# Substitutions in a nanobody designed against a polyhydroxyalkanoic acid system protein

The target was a polyhydroxyalkanoic acid system protein from *Candidatus* Accumulibacter.

Target sequence: MSDINIRRQHGKTRADARSSAEHMASELKEEFDLDYAWNGDVMRFKRPGLTGELSLDDSEVTLHIHLGFLLFALKPTIEREVHRFFDENFPT

Starting nanobody (VHH), numbered sequentially along the chain: EVQLVESGGGLVQAGGSLRLSCVASGIISSSDTLAWYRQPPGNERDWVATILLSLTAYADSVKGRFTVSRDNAKNTLYLQMNSLEPEDTATYYCWDEDRSIWGQGTLVTVSS

Predicted structure:
Amino acid sequence: MSDINIRRQHGKTRADARSSAEHMASELKEEFDLDYAWNGDVMRFKRPGLTGELSLDDSEVTLHIHLGFLLFALKPTIEREVHRFFDENFPT
Amino acid sequence: EVQLVESGGGLVQAGGSLRLSCVASGIISSSDTLAWYRQPPGNERDWVATILLSLTAYADSVKGRFTVSRDNAKNTLYLQMNSLEPEDTATYYCWDEDRSIWGQGTLVTVSS
């Protein structure tokens, strides 16, 4: 069960959506010191206490993040930062 | 091998204040998730506070009274405890989640 879930129509080409996802991933890496890697159209990222995946198809981008106990205590702030990065890279 | 050593515990009257320190013997990442726990006599270890970068969270029982902070240059985690109550009596432990290590603990006794 994911603790942070975002689903959005991206309105981009698949190539542009992938570039936006890569940029967001680099921001998350700087902010939270996590690692990320692509496997096809799914990016998986992790650090101690945080794992997640971002999925792309032709129309949607989906983000799921799971938080361990200690980071779950920080969830309101983490979720706000994640939404900010997501909105910057996949605006509505 | 990194070790965590707590200090600053002692006997204090209700309403008083203490500042606990947790010093790492080696360099820990500034992005490590750090926490304070406490174990009241005869009870299990309970979570008190968490810090990751500038983000903090507290157990309801200590909100507004305790403040967690860190000094990355000194590899030190702090817990400022104000308005202490007898129920705060416990051995306080620091925890580094990323390395899965505990400190040895420092005893805080709050007298009424």

All structures and changes in binding described here were predicted by a computational model, and none was measured.

## Step 1: D98->N

The CDR3 substitution D98->N came out ahead of the starting design in the prediction. The aspartate had formed a salt bridge with target R47 and rested against P48. Asparagine kept the proline contact and met R47 through a hydrogen bond, while binder S31 lost its hydrogen bond and packing with target D33. A neutral amide may suit this site because it costs less to strip of water than a carboxylate. This variant became the current lead.

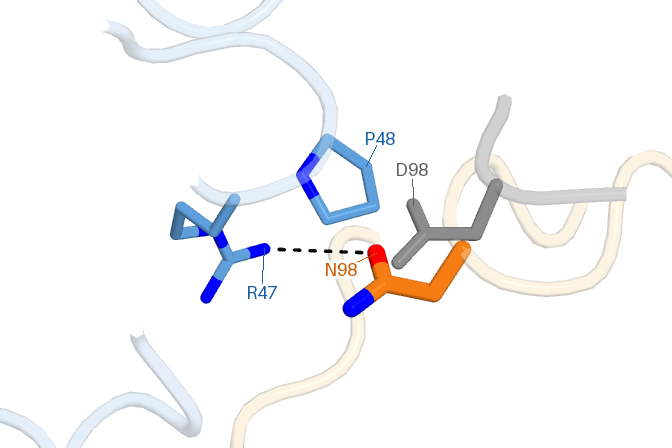
D98->N beside target R47 and P48, with the old side chain in gray, the new one in orange and target residues in blue. Throughout, dashed lines are the polar contacts of just the one model drawn; some don't hold up in repeat predictions, and the text doesn't count them.

## Step 2: N98->M

N98->M finished about level with the current lead in the prediction. Methionine gave up the hydrogen bond and instead lay against target R47 and P48, and binder L53 gained a contact with target E31. The added packing may have offset the lost bond, suggesting that position 98 did not require a polar group. N98 was retained.

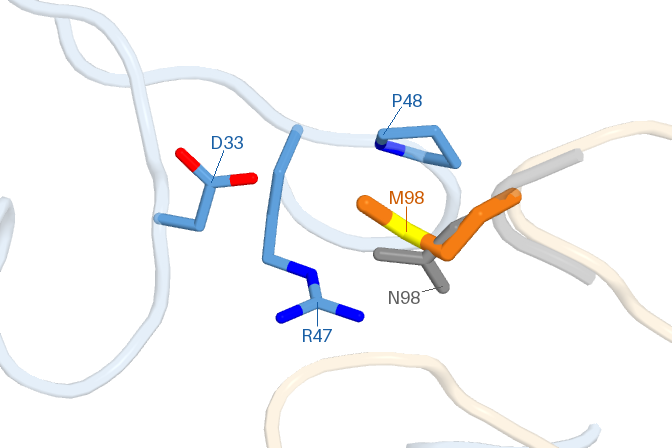
Close-up of N98->M with target D33, R47 and P48.

## Step 3: T50->I

With T50->I in CDR2, the design came out behind in the prediction. Threonine had touched target L74, whereas isoleucine also reached L70 and L71, and binder A57 lost its contact with L74. Although isoleucine matches these leucines chemically, its extra bulk may have disturbed the neighboring fit. The substitution was dropped.

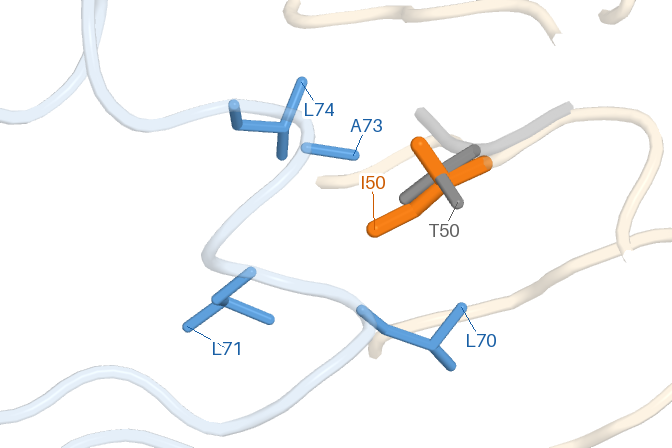
T50->I shown with target L70, L71, A73 and L74.

## Step 4: W95->D

The prediction placed W95->D, in CDR3, far behind the current lead. Tryptophan had only grazed target L70, yet the aspartate variant could not be placed reliably on the target. The large ring may support the nanobody's own binding surface, a role that a small, charged side chain would fill poorly. W95 stayed.

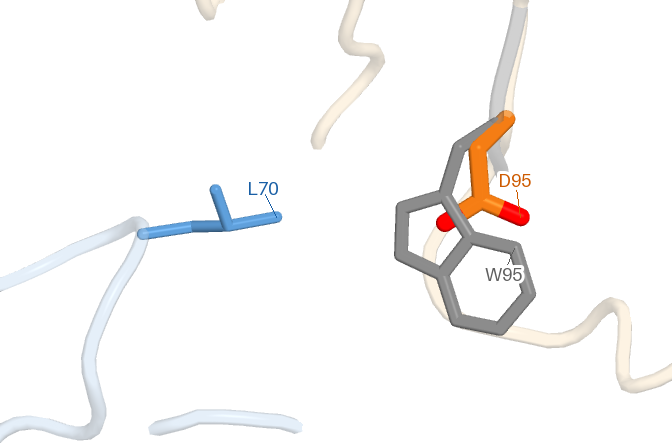
W95->D near target L70, with the variant laid onto the earlier design's pose.

## Step 5: N98->E

N98->E came out behind in the prediction and was discarded. Glutamate replaced the hydrogen bond to target R47 with a salt bridge and still touched P48. Both acidic residues had thus paired with the arginine and fared worse than asparagine, while neutral methionine had matched it. The ion pair may not have repaid the cost of removing water from the charges.

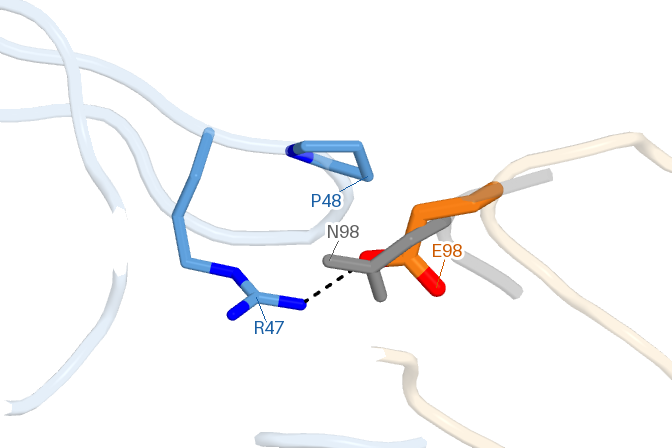
Close-up of N98->E with target R47 and P48.

## Step 6: S54->K

The CDR2 substitution S54->K left the predicted standing essentially unchanged. Neither serine nor lysine made a lasting contact with the target, although the adjacent binder residue L53 lost its contact with target F32. Position 54 probably faced solvent, where a long, charged side chain is easily accommodated. The current lead was kept.

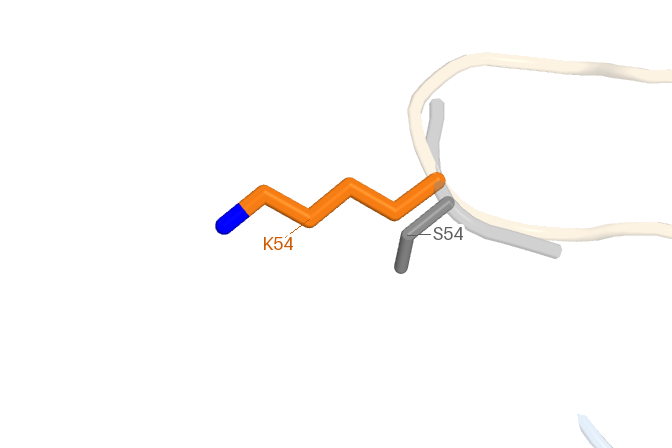
Close-up of S54->K, with no target residue near enough to be drawn.

## Step 7: L55->T

L55->T, also in CDR2, came out ahead in the prediction. Leucine and threonine both sat against target L74 and T77, and binder A57 no longer touched L74, so the contacts did not explain the gain. One possibility is that a shorter, partly polar side chain better suited a spot shared by a leucine and a threonine. The variant became the current lead, carrying T55 and N98.

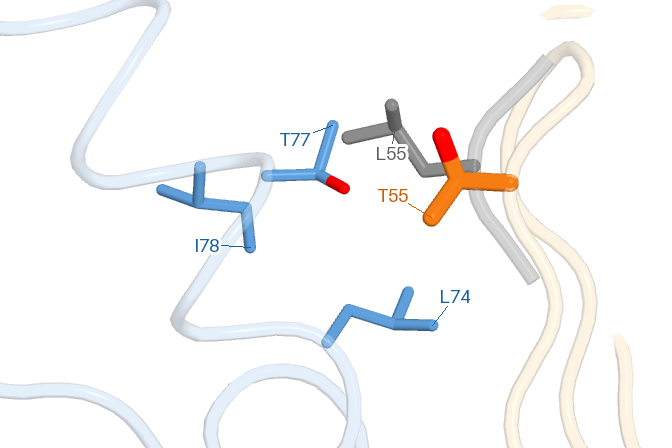
L55->T shown with target L74, T77 and I78.

## Step 8: S31->L/E97->F

The paired substitutions S31->L/E97->F, in CDR1 and CDR3, fell far behind in the prediction. In the current lead, S31 touched target F32 and made a backbone hydrogen bond to R47, while E97 lay against target P48 and L70. The variant yielded no dependable binding arrangement. Either larger hydrophobic side chain could have crowded the interface, but their effects could not be separated, and neither was kept.

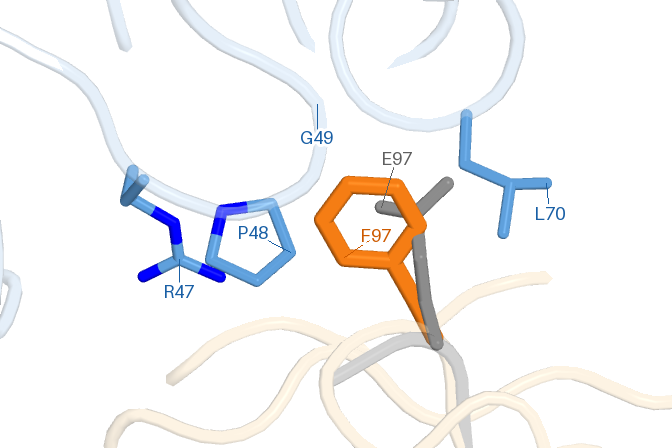
E97->F near target R47, P48, G49 and L70, with the variant laid onto the earlier design's pose.

## Step 9: T33->Y

T33->Y in CDR1 came out far behind the current lead in the prediction. Binder T33 had hydrogen-bonded to target R47 while fitting against L70 and L71, and with tyrosine the model could not settle on a complex. Threonine offers a hydroxyl and a methyl group close to the backbone, and the much longer tyrosine probably could not serve both surfaces in that space. T33 was retained.

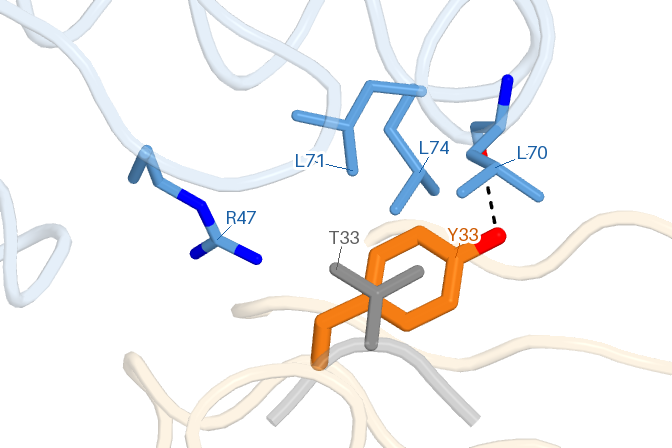
Close-up of T33->Y with target R47, L70, L71 and L74.

## Step 10: S31->T/S54->G

Together, S31->T/S54->G came out ahead in the prediction. Threonine preserved the serine's contact with target F32 and its backbone hydrogen bond to R47, and added a contact with target D33. Position 54 remained clear of the target as glycine. The extra methyl group may have improved the CDR1 fit, or glycine may have eased the CDR2 turn, but neither substitution was tested alone. Both joined T55 and N98 in the current lead.

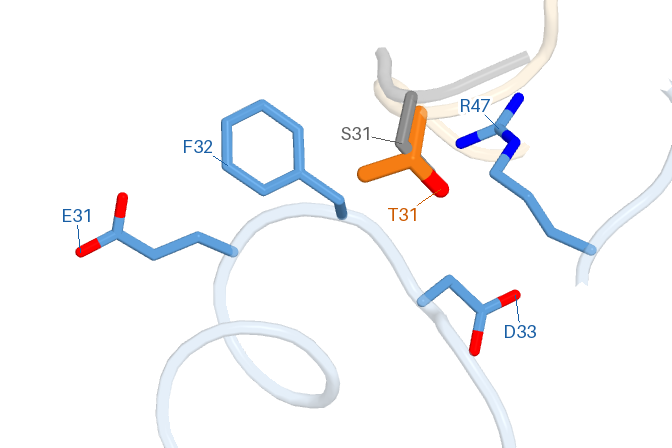
S31->T shown with target E31, F32, D33 and R47.

## Step 11: L53->P

For L53->P in CDR2, the predicted outcome was far behind the current lead. Leucine had rested against target F32, and the proline variant had no reliable docked position. Proline shortens the hydrophobic side chain and restricts the backbone, so it may have both removed this contact and distorted the loop. The substitution was rejected.

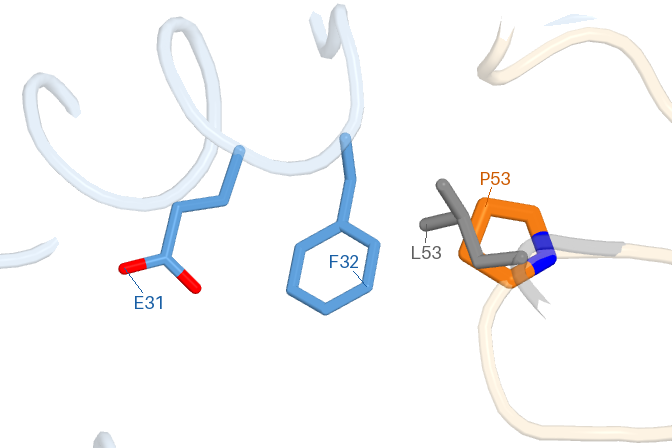
L53->P near target E31 and F32, with the variant laid onto the earlier design's pose.

## Step 12: T31->N/T55->L

The combination T31->N/T55->L came out far behind in the prediction. Asparagine kept the contact with target F32 and the backbone hydrogen bond to R47, lost target D33, and gained a hydrogen bond to the backbone of target E31. Leucine at 55 touched target L74 and T77, as threonine had. Reversing step 7 plausibly contributed, but the loss could not be divided between the substitutions. Both threonines stayed.

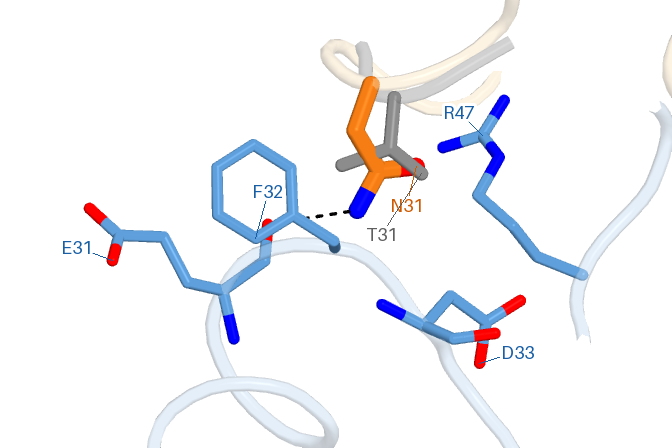
Close-up of T31->N with target E31, F32, D33 and R47.

## Step 13: T31->F/T55->N

T31->F/T55->N trailed the current lead in the prediction. Phenylalanine kept the threonine's contacts and also reached target E31, while asparagine at 55 touched target T77 but no longer L74. Elsewhere, binder T33 lost target L71, binder L53 lost F32, and binder E97 lost P48. These scattered losses suggested a shift across the interface, which either substitution might have caused. Neither was carried forward.

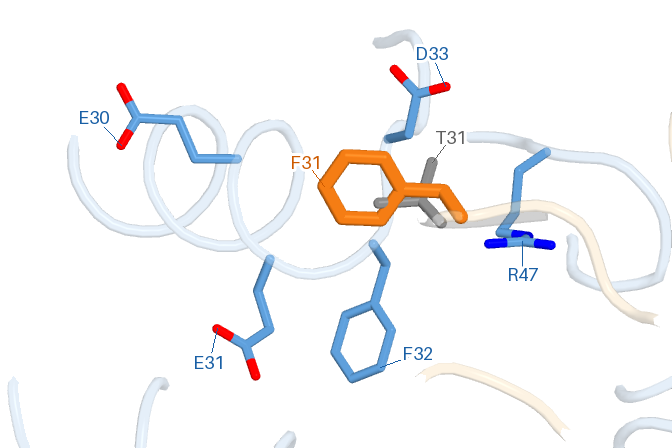
T31->F shown with target E30, E31, F32, D33 and R47.

## Step 14: T33->E

In the prediction, T33->E ended far behind the current lead. The threonine's hydrogen bond to target R47 and its fit against L70 and L71 gave way to a complex that could not be modelled with confidence. Glutamate could in principle pair with arginine, but it would also bring a charge up to the leucines. Together with the tyrosine result, this suggested a need for a compact side chain, and T33 was kept.

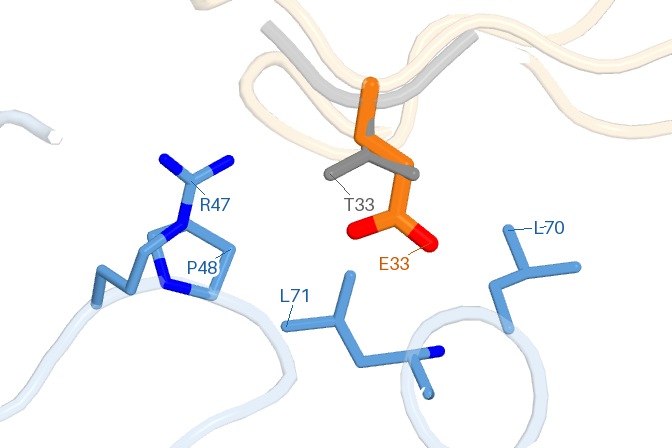
T33->E near target R47, P48, L70 and L71, with the variant laid onto the earlier design's pose.

## Step 15: T31->G

T31->G came out behind in the prediction and was not adopted. The backbone hydrogen bond to target R47 survived, since it needs no side chain, but the contacts with target F32 and D33 disappeared. This suggested that the threonine side chain contributed in its own right, although glycine may also have made CDR1 more flexible.

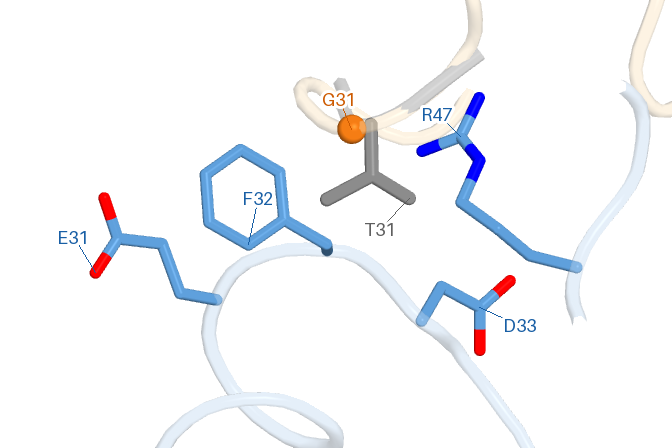
Close-up of T31->G with target E31, F32, D33 and R47.

## Step 16: A35->I/E97->S

The prediction put A35->I/E97->S far behind the current lead. Binder A35 in CDR1 had touched target L70, and E97 had lain against both P48 and L70. The variant's position on the target was uncertain. Isoleucine may have taken space needed by L70, or serine may have been too short to replace the glutamate's packing. The cause remained unresolved, and both original residues were kept.

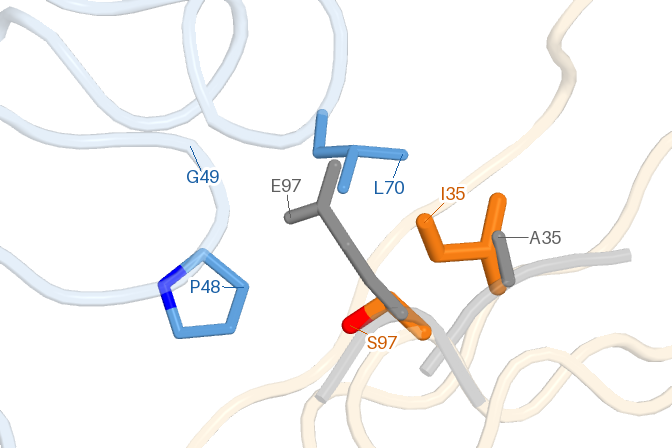
A35->I/E97->S shown with target P48, G49 and L70.

## Step 17: T50->F

With T50->F, the design came out far behind in the prediction. Threonine touched target L70 and L74 in the current lead, and phenylalanine added L71. However, binder T33 lost both L70 and L71, and binder A35 lost L70. As with the smaller setback from isoleucine, added bulk appeared to gain contacts at the expense of neighboring residues, here perhaps by holding the leucines away from CDR1. T50 stayed.

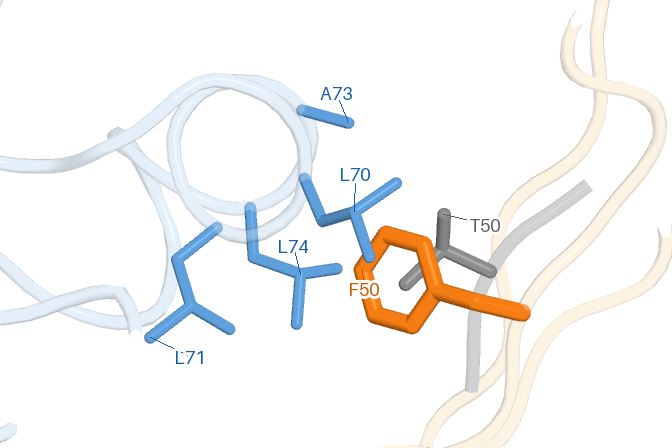
Close-up of T50->F with target L70, L71, A73 and L74.

## Step 18: L52->Y

The CDR2 substitution L52->Y finished behind the current lead in the prediction. Leucine had touched target L74, and tyrosine extended this to L71 and R47, including a hydrogen bond to the arginine. Meanwhile, binder T33 lost target L71 and binder E97 lost P48. The ring may have intruded on a region already served by other residues, so its new bond brought no net benefit. L52 was retained.

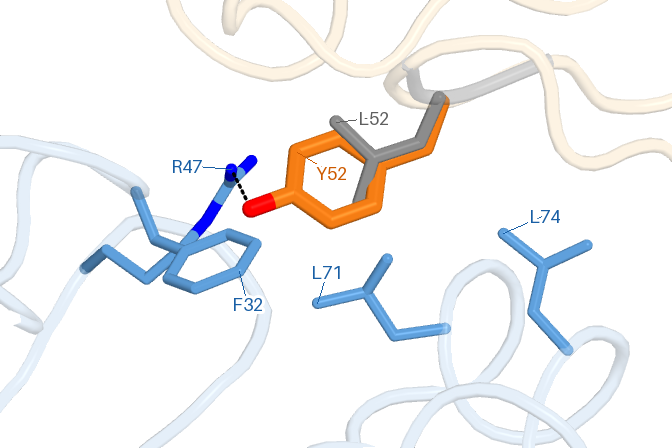
L52->Y shown with target F32, R47, L71 and L74.

## Step 19: T31->I

T31->I came out far behind in the prediction and was discarded. Isoleucine retained the contacts with target F32 and D33 and the backbone hydrogen bond to R47, and only the contact between binder E97 and target P48 was lost. The contacts did not account for so large a drop. A hydroxyl may suit the surroundings of target D33 better than a purely hydrocarbon side chain does.

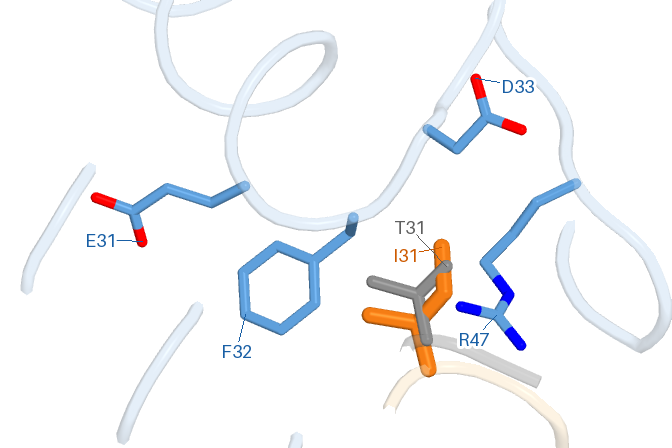
Close-up of T31->I with target E31, F32, D33 and R47.

## Final design: S31->T/S54->G/L55->T/D98->N

The best design was the one reached in step 10. It came out far ahead of the starting nanobody in the prediction, and its interface was modelled with confidence.

Final sequence: EVQLVESGGGLVQAGGSLRLSCVASGIISSTDTLAWYRQPPGNERDWVATILLGTTAYADSVKGRFTVSRDNAKNTLYLQMNSLEPEDTATYYCWDENRSIWGQGTLVTVSS

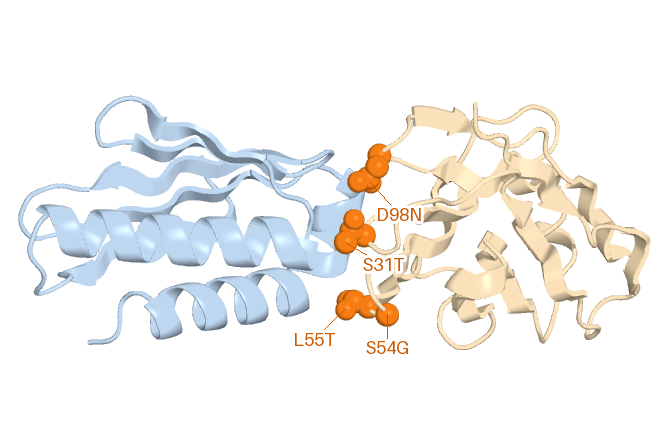
The whole final complex, with the target in pale blue, the binder in pale orange and the side chains that differ from the start as orange spheres.

## What the predictions favor against this target

The predicted interface rested on a largely hydrophobic helical surface of the target, comprising F69, L70, L71, A73, L74 and T77. Binder framework residue W47 covered F69, L70 and A73, with T33, A35, T50, L52, T55 and A57 completing the fit. The predictions favored modest side chains around the leucines: threonine over isoleucine or phenylalanine at 50, leucine over tyrosine at 52, and threonine over leucine at 55.

Target R47 was the main polar anchor, hydrogen-bonded by binder T33, N98 and the backbone of T31. Position 33 favored compact threonine, which served both the arginine and the leucines. Position 98 favored a neutral residue, with asparagine and methionine about equal. Beside target F32 and D33, the favored arrangement was a small hydroxyl-bearing residue at binder position 31, with L53 against F32. Binder E97 spanned target P48 and L70, although it and A35 were changed only in pairs, leaving their individual requirements uncertain. Position 54 lay off the interface and appeared tolerant.

The predictions argued against extra bulk at binder positions 33, 50 and 52, acidic residues at 33 and 98, glycine or isoleucine at 31, proline at 53, and aspartate in place of W95. A new contact or salt bridge did not reliably improve predicted binding, particularly when neighboring residues lost their own contacts with the target.